Changing a minibinder against a bacterial HxlR-type protein

The binder covers two strands of the target, the loop joining them and parts of the nearby helices. The target is a bacterial protein with an HxlR-type helix-turn-helix domain, and the minibinder has 88 residues.

Target sequence: MQRHPADSCGFGTALNAIGGKWKTAILWEINEQPRRFGELRRGIAGISEKVLNAQLTEMVADGLILRTEHHGSAVKHVEYVVTPWGRSLNEAVGVMSRWGKAQEHRMLALGEIGQGDDLSRRLAGPAHSAAAG

Starting binder: MRIRRYRFIIYLEPDGLRAEILSADGPVRVRVDEDGNPVVYEEESGLQIHFIRRGNDLYVGVLNRAFKVKAEFDPEKNAFLVWLEVED

Co-folded model of the target and the binder:
């Protein structure tokens, strides 16, 4: 298993655990409820079967989720469930997600401030310029 | 030994599961996790075998290990008899 060994700090360890395009989405889906492979494939747009299997294998190895086998009256199947450790990581990801949403809003507001300056000139300019012109 | 073998009886209790070790390839103990589910564990190896109940059904998982499981329900005991093989 390849990891980012360089800095050993807590943030680096977290990046190794959730890094890449897919793991946060997978973790959120499984944290919501136990999921079968097919449910994850359908619920995460654009992920291939090969990539999903690799991601799940890594997350199981990291102890974030468990691959469980169902036994009972229904047809035997496999589900992935979040561990308590994975649940705690999902909480941290939630904090980062809220920060990211705030950043998106902040960037939009900065664009509106720039547009506001342009809009002031446009409102003043079109009415006045057209008459002058 | 590359394959470790375990047998358990997993009782359906009113609000959860209770695990009893029938045989084990190593010194395992039972604890209950924060969700009330039994975990069979071995301190030295880091082995953790999780039993999770949903309705009257049993889900079995092993942390960080490949495994094979067979389970049979015994209605007289209201319990699953479980055979587990874990790759070392």
């Amino acid at each position: 298993m390849q990891r980012h060994p360089a800095d050993s700090c807590g943030f680096g360890t977290a990046l190794n655990a959730i890094g890449g395009k897919w793991k946060t989405a997978i973790l959120w889906e499984i944290n919501e409820q136990p999921r079968r492979f097919g449910e994850l494939r359908r619920g995460i747009a654009g992920i291939s079967e090969k990539v999903l299997n690799a991601q799940l294998t890594e997350m199981v190895a990291d102890g974030l989720i468990l691959r469980t086998e169902h036994h009972g009256s229904a047809v035997k199947h496999v589900e992935y469930v979040v561990t308590p450790w994975g649940r705690s990581l999902n909480e941290a990801v939630g904090v980062m997600s809220r920060w990211g949403k705030a950043q998106e809003h902040r960037m939009l507001a900065l664009g509106e401030i720039g547009q506001g300056d342009d809009l002031s000139r446009r409102l003043a300019g079109p009415a006045h310029s057209a008459a002058a012109g | 030994m590359r394959i470790r073998r375990y047998r358990f009886i997993i009782y359906l209790e009113p609000d959860g599961l209770r695990a009893e070790i029938l045989s084990a390839d190593g010194p395992v103990r039972v604890r209950v996790d924060e969700d009330g589910n039994p975990v069979v564990y071995e301190e030295e190896s880091g082995l953790q075998i999780h039993f999770i109940r949903r309705g009257n059904d049993l889900y079995v998982g092993v942390l960080n290990r490949a495994f094979k499981v067979k389970a049979e329900f015994d209605p007289e005991k209201n319990a699953f008899l479980v055979w587990l093989e874990v790759e070392d």

All structures and outcomes here are computed, so they describe predicted interface quality that no experiment has checked. Each step changes the binder and compares it with the reference, the best design so far.

Step 1. Binder His50 rests against target Leu66, while binder Val62 grazes Leu66 and Arg67. What do His50→Leu and Val62→Lys do together? Result: The variant is far inferior by the score, with no reliable placement on the target. A lysine near Arg67 may bring charge repulsion, but the two changes cannot be separated.

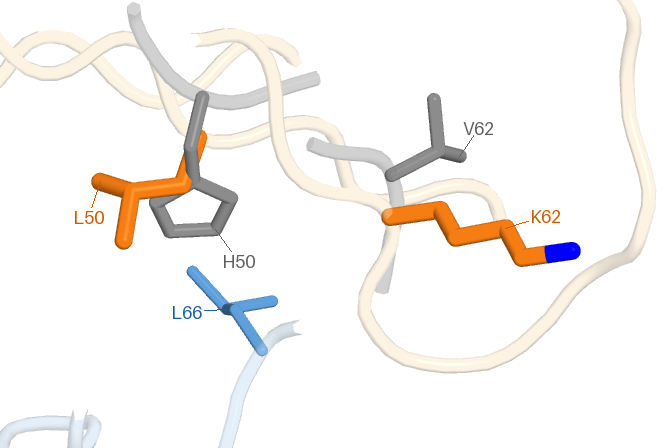
His50→Leu and Val62→Lys near target Leu66, with old side chains in gray, new ones in orange and target residues in blue. Only one of the repeated predictions is pictured each time, with dashes for its possible hydrogen bonds; the discussion ignores those that don't recur across predictions.

Step 2. Binder Asp57 lies against target His70 and Gly72, and hydrogen-bonds to His70 and the Ser73 backbone. How does Asp57→Glu fare? Result: The predicted effect is negative, and the binding arrangement becomes uncertain. The charge is the same, so the extra carbon probably carries the carboxylate past its partners.

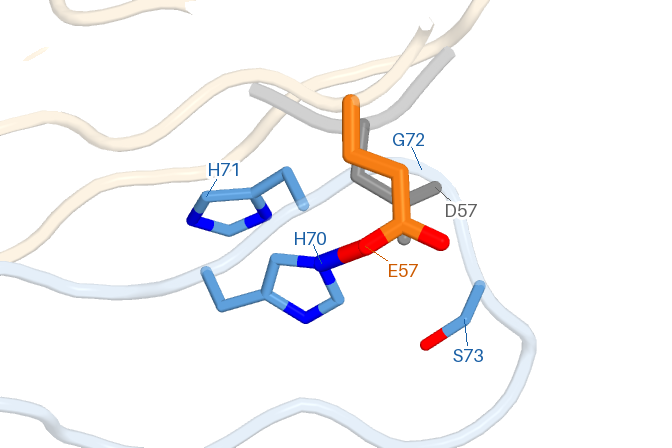
Asp57→Glu beside target His70, His71, Gly72 and Ser73.

Step 3. In a binder loop, Leu63 meets target Leu66 and Asn64 meets target Ala61. What follows from Leu63→Ala with Asn64→Ala? Result: This design is superior by the score and becomes the reference. Ala63 only brushes target Leu66, and Ala64 lightly touches target Val60 and Ala61. These sparser contacts do not explain the gain.

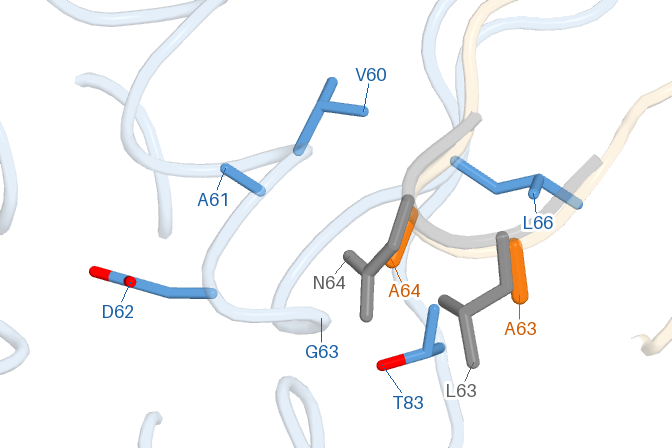
Leu63→Ala and Asn64→Ala near target Val60, Ala61, Gly63 and Leu66.

Step 4. Binder Ala63 has only a glancing contact with target Leu66. What is the effect of Ala63→Leu? Result: The predicted effect is positive, and the change is kept. Leucine settles against target Gly63 and Leu66, probably burying more nonpolar surface. The reference now differs from the start only by Asn64→Ala, which isolates that change as beneficial.

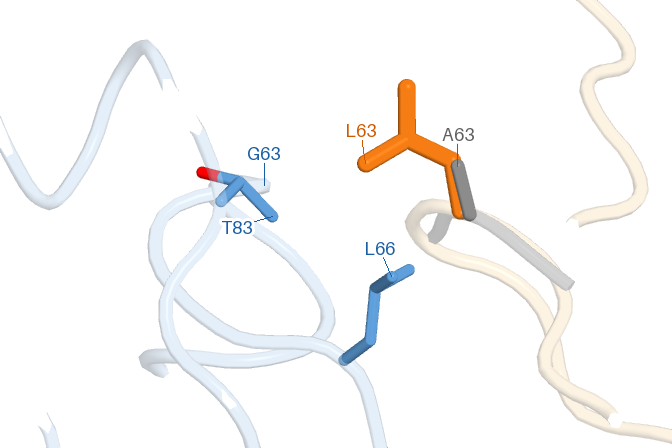
Ala63→Leu beside target Gly63, Leu66 and Thr83.

Step 5. Binder Glu34 forms a salt bridge with target Arg87, and binder Arg54 forms one with Glu79 while touching Pro34. Binder Ala64 contacts target Ala61, and binder Phe80 contacts His71 and Gly72. How do Glu34→Trp, Arg54→Leu, Ala64→Leu and Phe80→Leu perform? Result: The predicted effect is strongly negative, and no dependable complex emerges. Removing two salt bridges is a plausible cause, though any of the four changes could contribute.

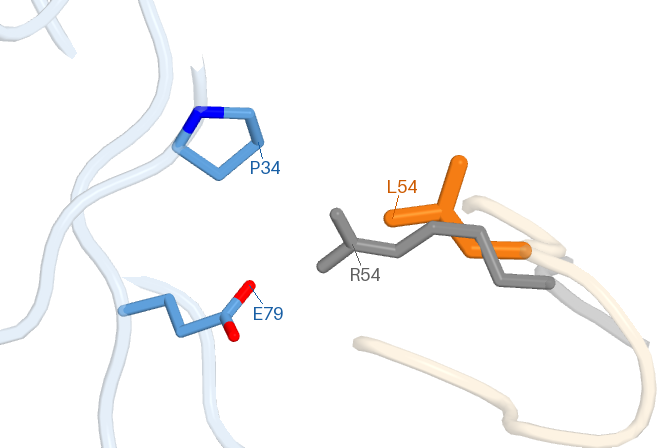
Arg54→Leu near target Pro34 and Glu79, with the variant laid onto the earlier design's pose.

Step 6. Binder Val69 sits against target Glu69 and His71. What happens with Val69→His? Result: By the score, the variant is inferior. Histidine keeps both contacts and adds a hydrogen bond to His71, but binder Phe67 loses touch with target Glu69. The larger ring may disturb its neighbour's fit.

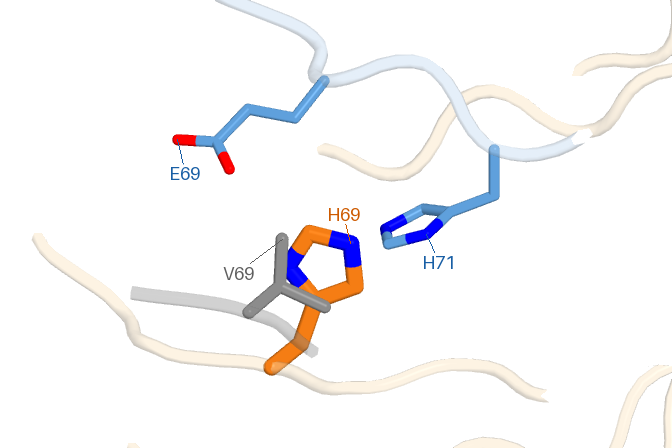
Val69→His beside target Glu69 and His71.

Step 7. Binder Tyr59 lies across target Thr68, His70, His77 and Glu79, hydrogen-bonding to His77. Binder Val69 contacts target Glu69 and His71, while binder Gln48 and Ala66 have no lasting target contact. What comes of Gln48→Glu, Tyr59→Phe, Ala66→Pro and Val69→Ser? Result: The combination is superior by the score, and all four changes enter the reference. Phe59 gives up His77 but keeps the other partners, and Glu48 and Pro66 remain off the interface. Ser69 hydrogen-bonds to target Glu69 and His71, with further bonds involving backbone atoms to Glu69 and Lys76. A small hydroxyl may suit this polar spot, but no single change can take the credit.

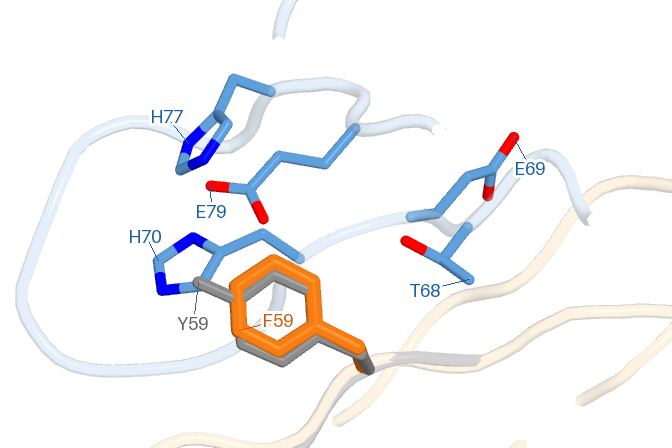
Tyr59→Phe among target Thr68, His70, His77 and Glu79.

Step 8. Binder Lys70 just reaches target His71. What does the charge reversal Lys70→Glu do? Result: The predicted effect is neutral, so the reference stands. Glutamate makes the same faint contact, suggesting that little depends on this side chain.

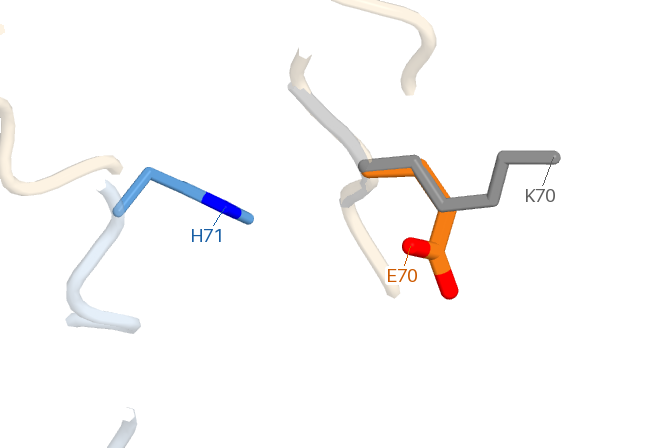
Lys70→Glu near target His71.

Step 9. Binder Phe67 leans on target Arg67 and Glu69. How does Phe67→Ile compare? Result: Isoleucine is inferior by the score. It retains target Glu69 but loses Arg67, probably because a short, branched side chain cannot span both as the flat ring does.

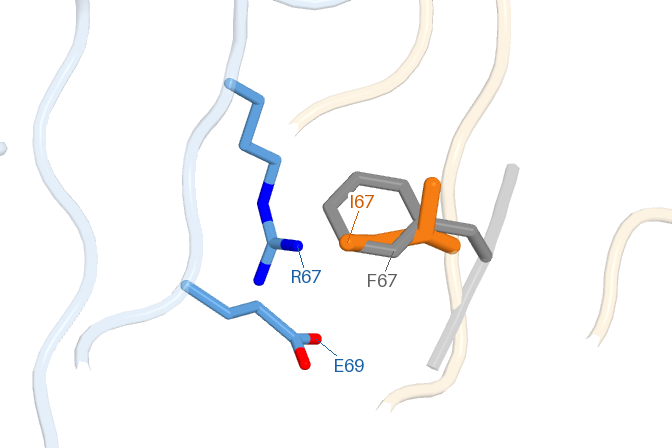
Phe67→Ile beside target Arg67 and Glu69.

Step 10. Binder Lys70 skims target His71, and binder Leu81 has no regular target partner. What about Lys70→Glu with Leu81→Asn? Result: The score is essentially unchanged, and neither is kept. Glu70 forms a salt bridge with target Lys76 in this model, while Asn81 stays out of contact. An exposed ion pair may gain little over contact with water.

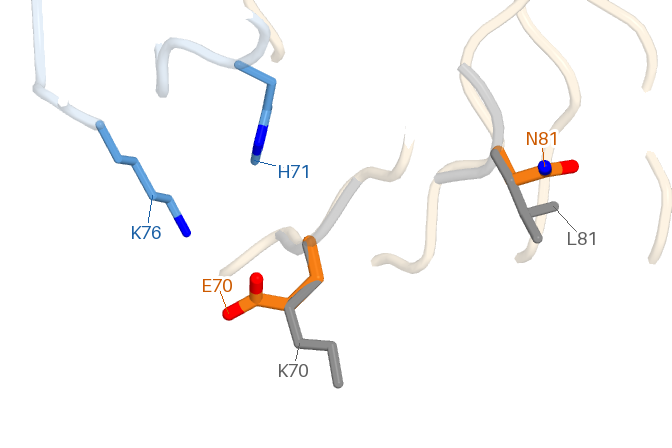
Lys70→Glu and Leu81→Asn, shown with target His71 and Lys76.

Step 11. Binder His50 contacts target Leu66. What is the outcome of His50→Tyr? Result: The variant is level with the reference, which is retained. Tyrosine also rests against Leu66, so either ring seems able to cover it.

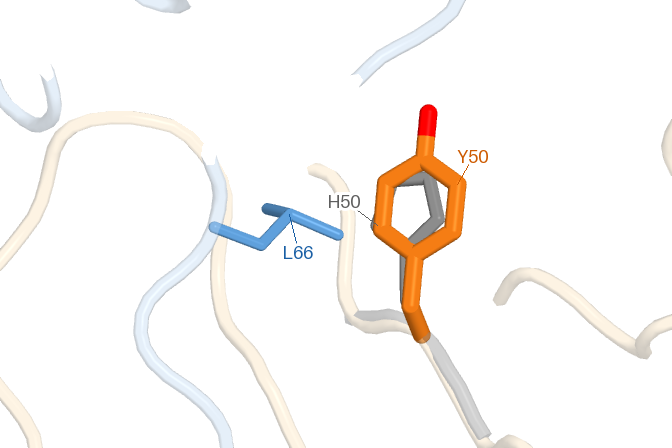
His50→Tyr beside target Leu66.

Step 12. Binder Phe59 covers target Thr68, His70 and Glu79, and binder Val60 pairs backbone to backbone with target Glu69. Binder Phe67 meets target Arg67 and Glu69, and binder Lys70 grazes His71. How do Phe59→Gln, Val60→Asn, Phe67→Arg and Lys70→Leu fare? Result: The predicted effect is strongly negative, leaving the binder's position unresolved. Two aromatic rings are removed and a strand-favoring valine gives way to asparagine. Any of these might matter, but their shares are unknown.

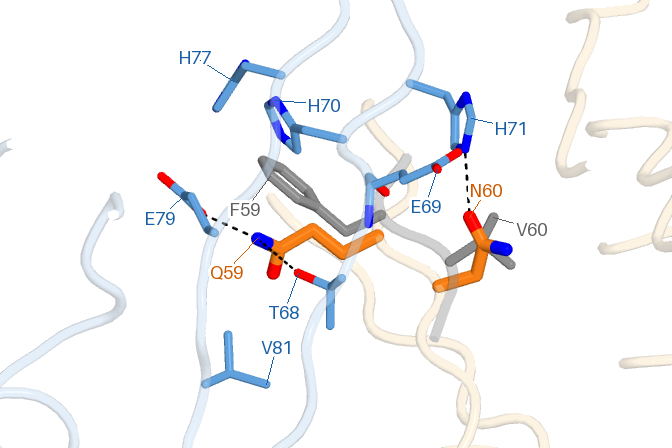
Phe59→Gln and Val60→Asn near target Thr68, Glu69, His70 and Glu79.

Step 13. Binder Glu44 lies in a loop with no consistent target contact. What does Glu44→Asp do? Result: The predicted effect is negligible, and the change is dropped. Aspartate keeps the charge and likewise finds no partner.

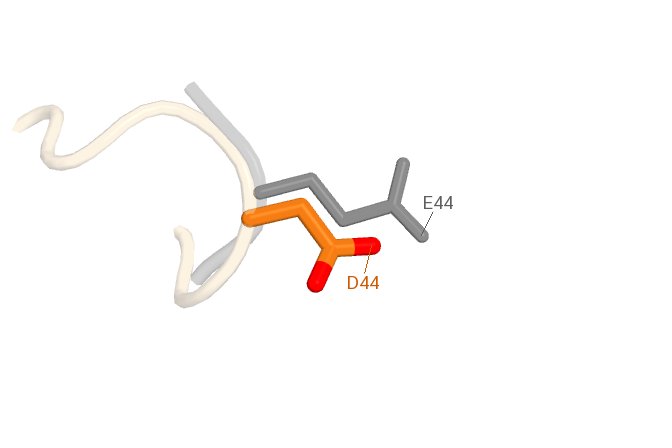
Glu44→Asp, with no target residue close enough to be drawn.

Step 14. Binder Asp15 is in a loop off the interface, and binder Lys70 lightly touches target His71. What follows from Asp15→Glu with Lys70→Glu? Result: The two designs score about equally, so the reference stays. Glu15 remains out of contact, and Glu70 pairs with target Lys76 without evident benefit.

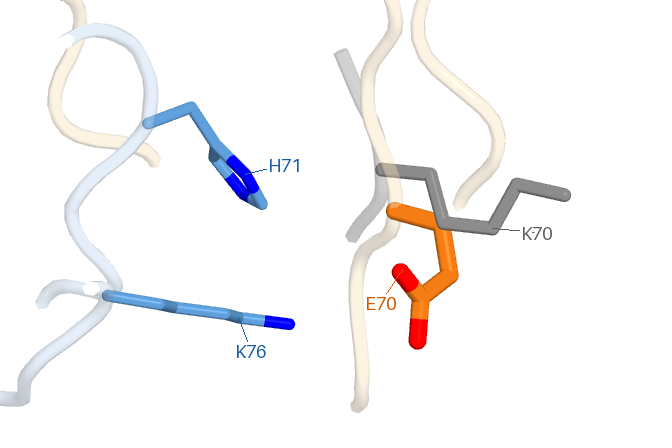
Lys70→Glu near target His71 and Lys76.

Step 15. Binder Glu34 touches target Pro84 and forms a salt bridge with Arg87, while binder Phe59 covers Thr68, His70 and Glu79. Binder Leu63 meets target Gly63, and binder Ser69 hydrogen-bonds to target Glu69, His71 and Lys76. What do Glu34→Met, Phe59→Tyr, Leu63→Val and Ser69→Asp produce? Result: This variant is far inferior by the score. Met34 loses the salt bridge, Tyr59 regains the hydrogen bond to His77, and Val63 contacts target Leu66. Asp69 bonds to His71 but sits close to the like charge of target Glu69, and binder Phe67 loses Arg67. The repulsion and missing salt bridge are likely contributors, though neither is isolated.

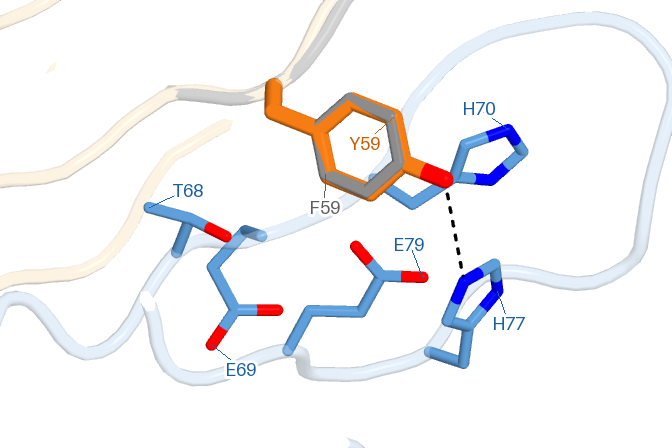
Phe59→Tyr among target Thr68, His70, His77 and Glu79.

Step 16. Binder Phe59 rests on target Thr68, His70 and Glu79, and binder Leu63 on target Gly63. How do Phe59→Arg and Leu63→Thr perform? Result: The predicted effect is negative. Arg59 contacts target Pro34, Thr68 and His70 and forms a salt bridge with Glu79, but binder Arg54 loses its own bridge to Glu79. Thr63 only grazes target Leu66, and binder Phe67 loses Arg67, although binder Asp57 gains His71. The arginines may compete for one partner, and the smaller threonine may also cost packing.

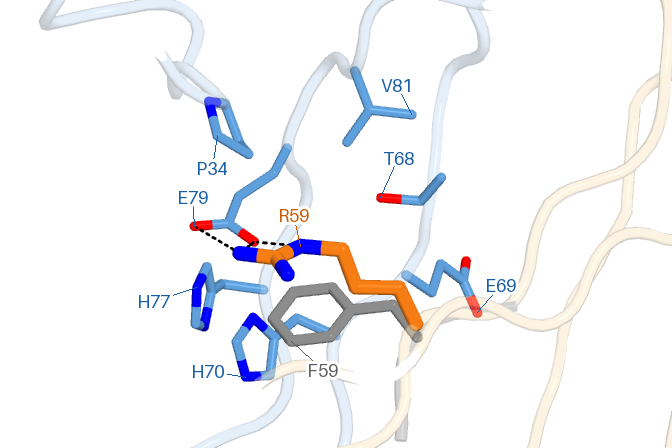
Phe59→Arg near target Pro34, Thr68, His70 and Glu79.

Step 17. Binder Gly26 sits in a loop without a stable target contact, and binder Lys70 brushes target His71. What results from Gly26→Glu with Lys70→Glu? Result: The predicted effect is neutral, and the reference holds. Glu26 finds no partner, and the salt bridge from Glu70 to target Lys76 again appears to add little.

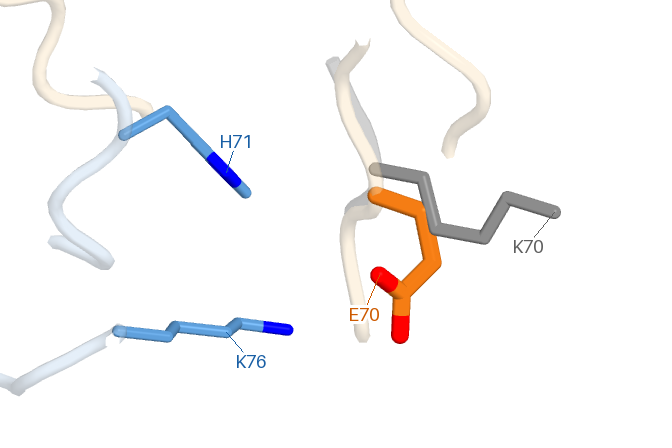
Lys70→Glu beside target His71 and Lys76.

Step 18. Binder Leu58 makes a backbone-to-backbone hydrogen bond with target His71. What is the effect of Leu58→Asn? Result: The variant is far inferior by the score, and no convincing bound arrangement is found. Asparagine has the same backbone atoms, so leucine's side chain probably matters by holding the binder's strand in shape for pairing.

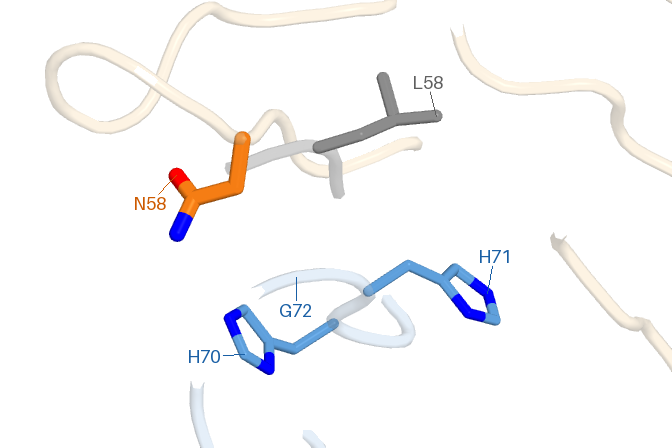
Leu58→Asn near target His70, His71 and Gly72, with the variant laid onto the earlier design's pose.

The best design overall is the one from step 7, which is far superior to the start by the score and has a confidently predicted interface. It carries Gln48→Glu, Tyr59→Phe, Asn64→Ala, Ala66→Pro and Val69→Ser.

Final binder: MRIRRYRFIIYLEPDGLRAEILSADGPVRVRVDEDGNPVVYEEESGLEIHFIRRGNDLFVGVLARPFKSKAEFDPEKNAFLVWLEVED

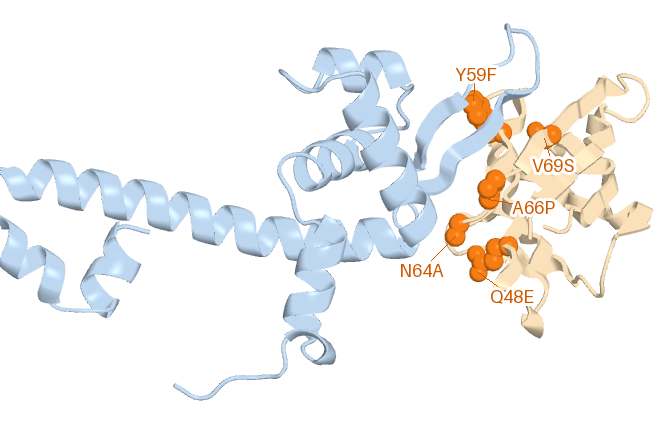
The final complex, with the target in pale blue, the binder in pale orange and side chains that differ from the start as orange spheres.

For this target, the predictions favor a binder strand that pairs with the backbone of target Glu69 and His71 through binder Val60 and Leu58. Around it, they favor a short Asp57 reaching target His70 and Ser73, and an aromatic Phe67 spanning target Arg67 and Glu69. In the binder loop, leucine is preferred to alanine at 63, and alanine to asparagine at 64.

Binder Phe59 over target Thr68 and His70, and a small, polar Ser69 by target Glu69 and His71, are supported only as part of a group. The same caution applies to the salt bridges from binder Glu34 to target Arg87 and binder Arg54 to target Glu79, since those residues are never changed alone. Binder position 50 accepts histidine or tyrosine, and position 70 lysine or glutamate.

The predictions argue against lengthening binder Asp57, putting asparagine at 58, isoleucine at 67 or histidine at 69. Less directly, they warn against an acid facing target Glu69 or a second arginine competing for Glu79. They favor preserving the fit along the paired strands over adding a hydrogen bond or salt bridge that displaces an existing contact.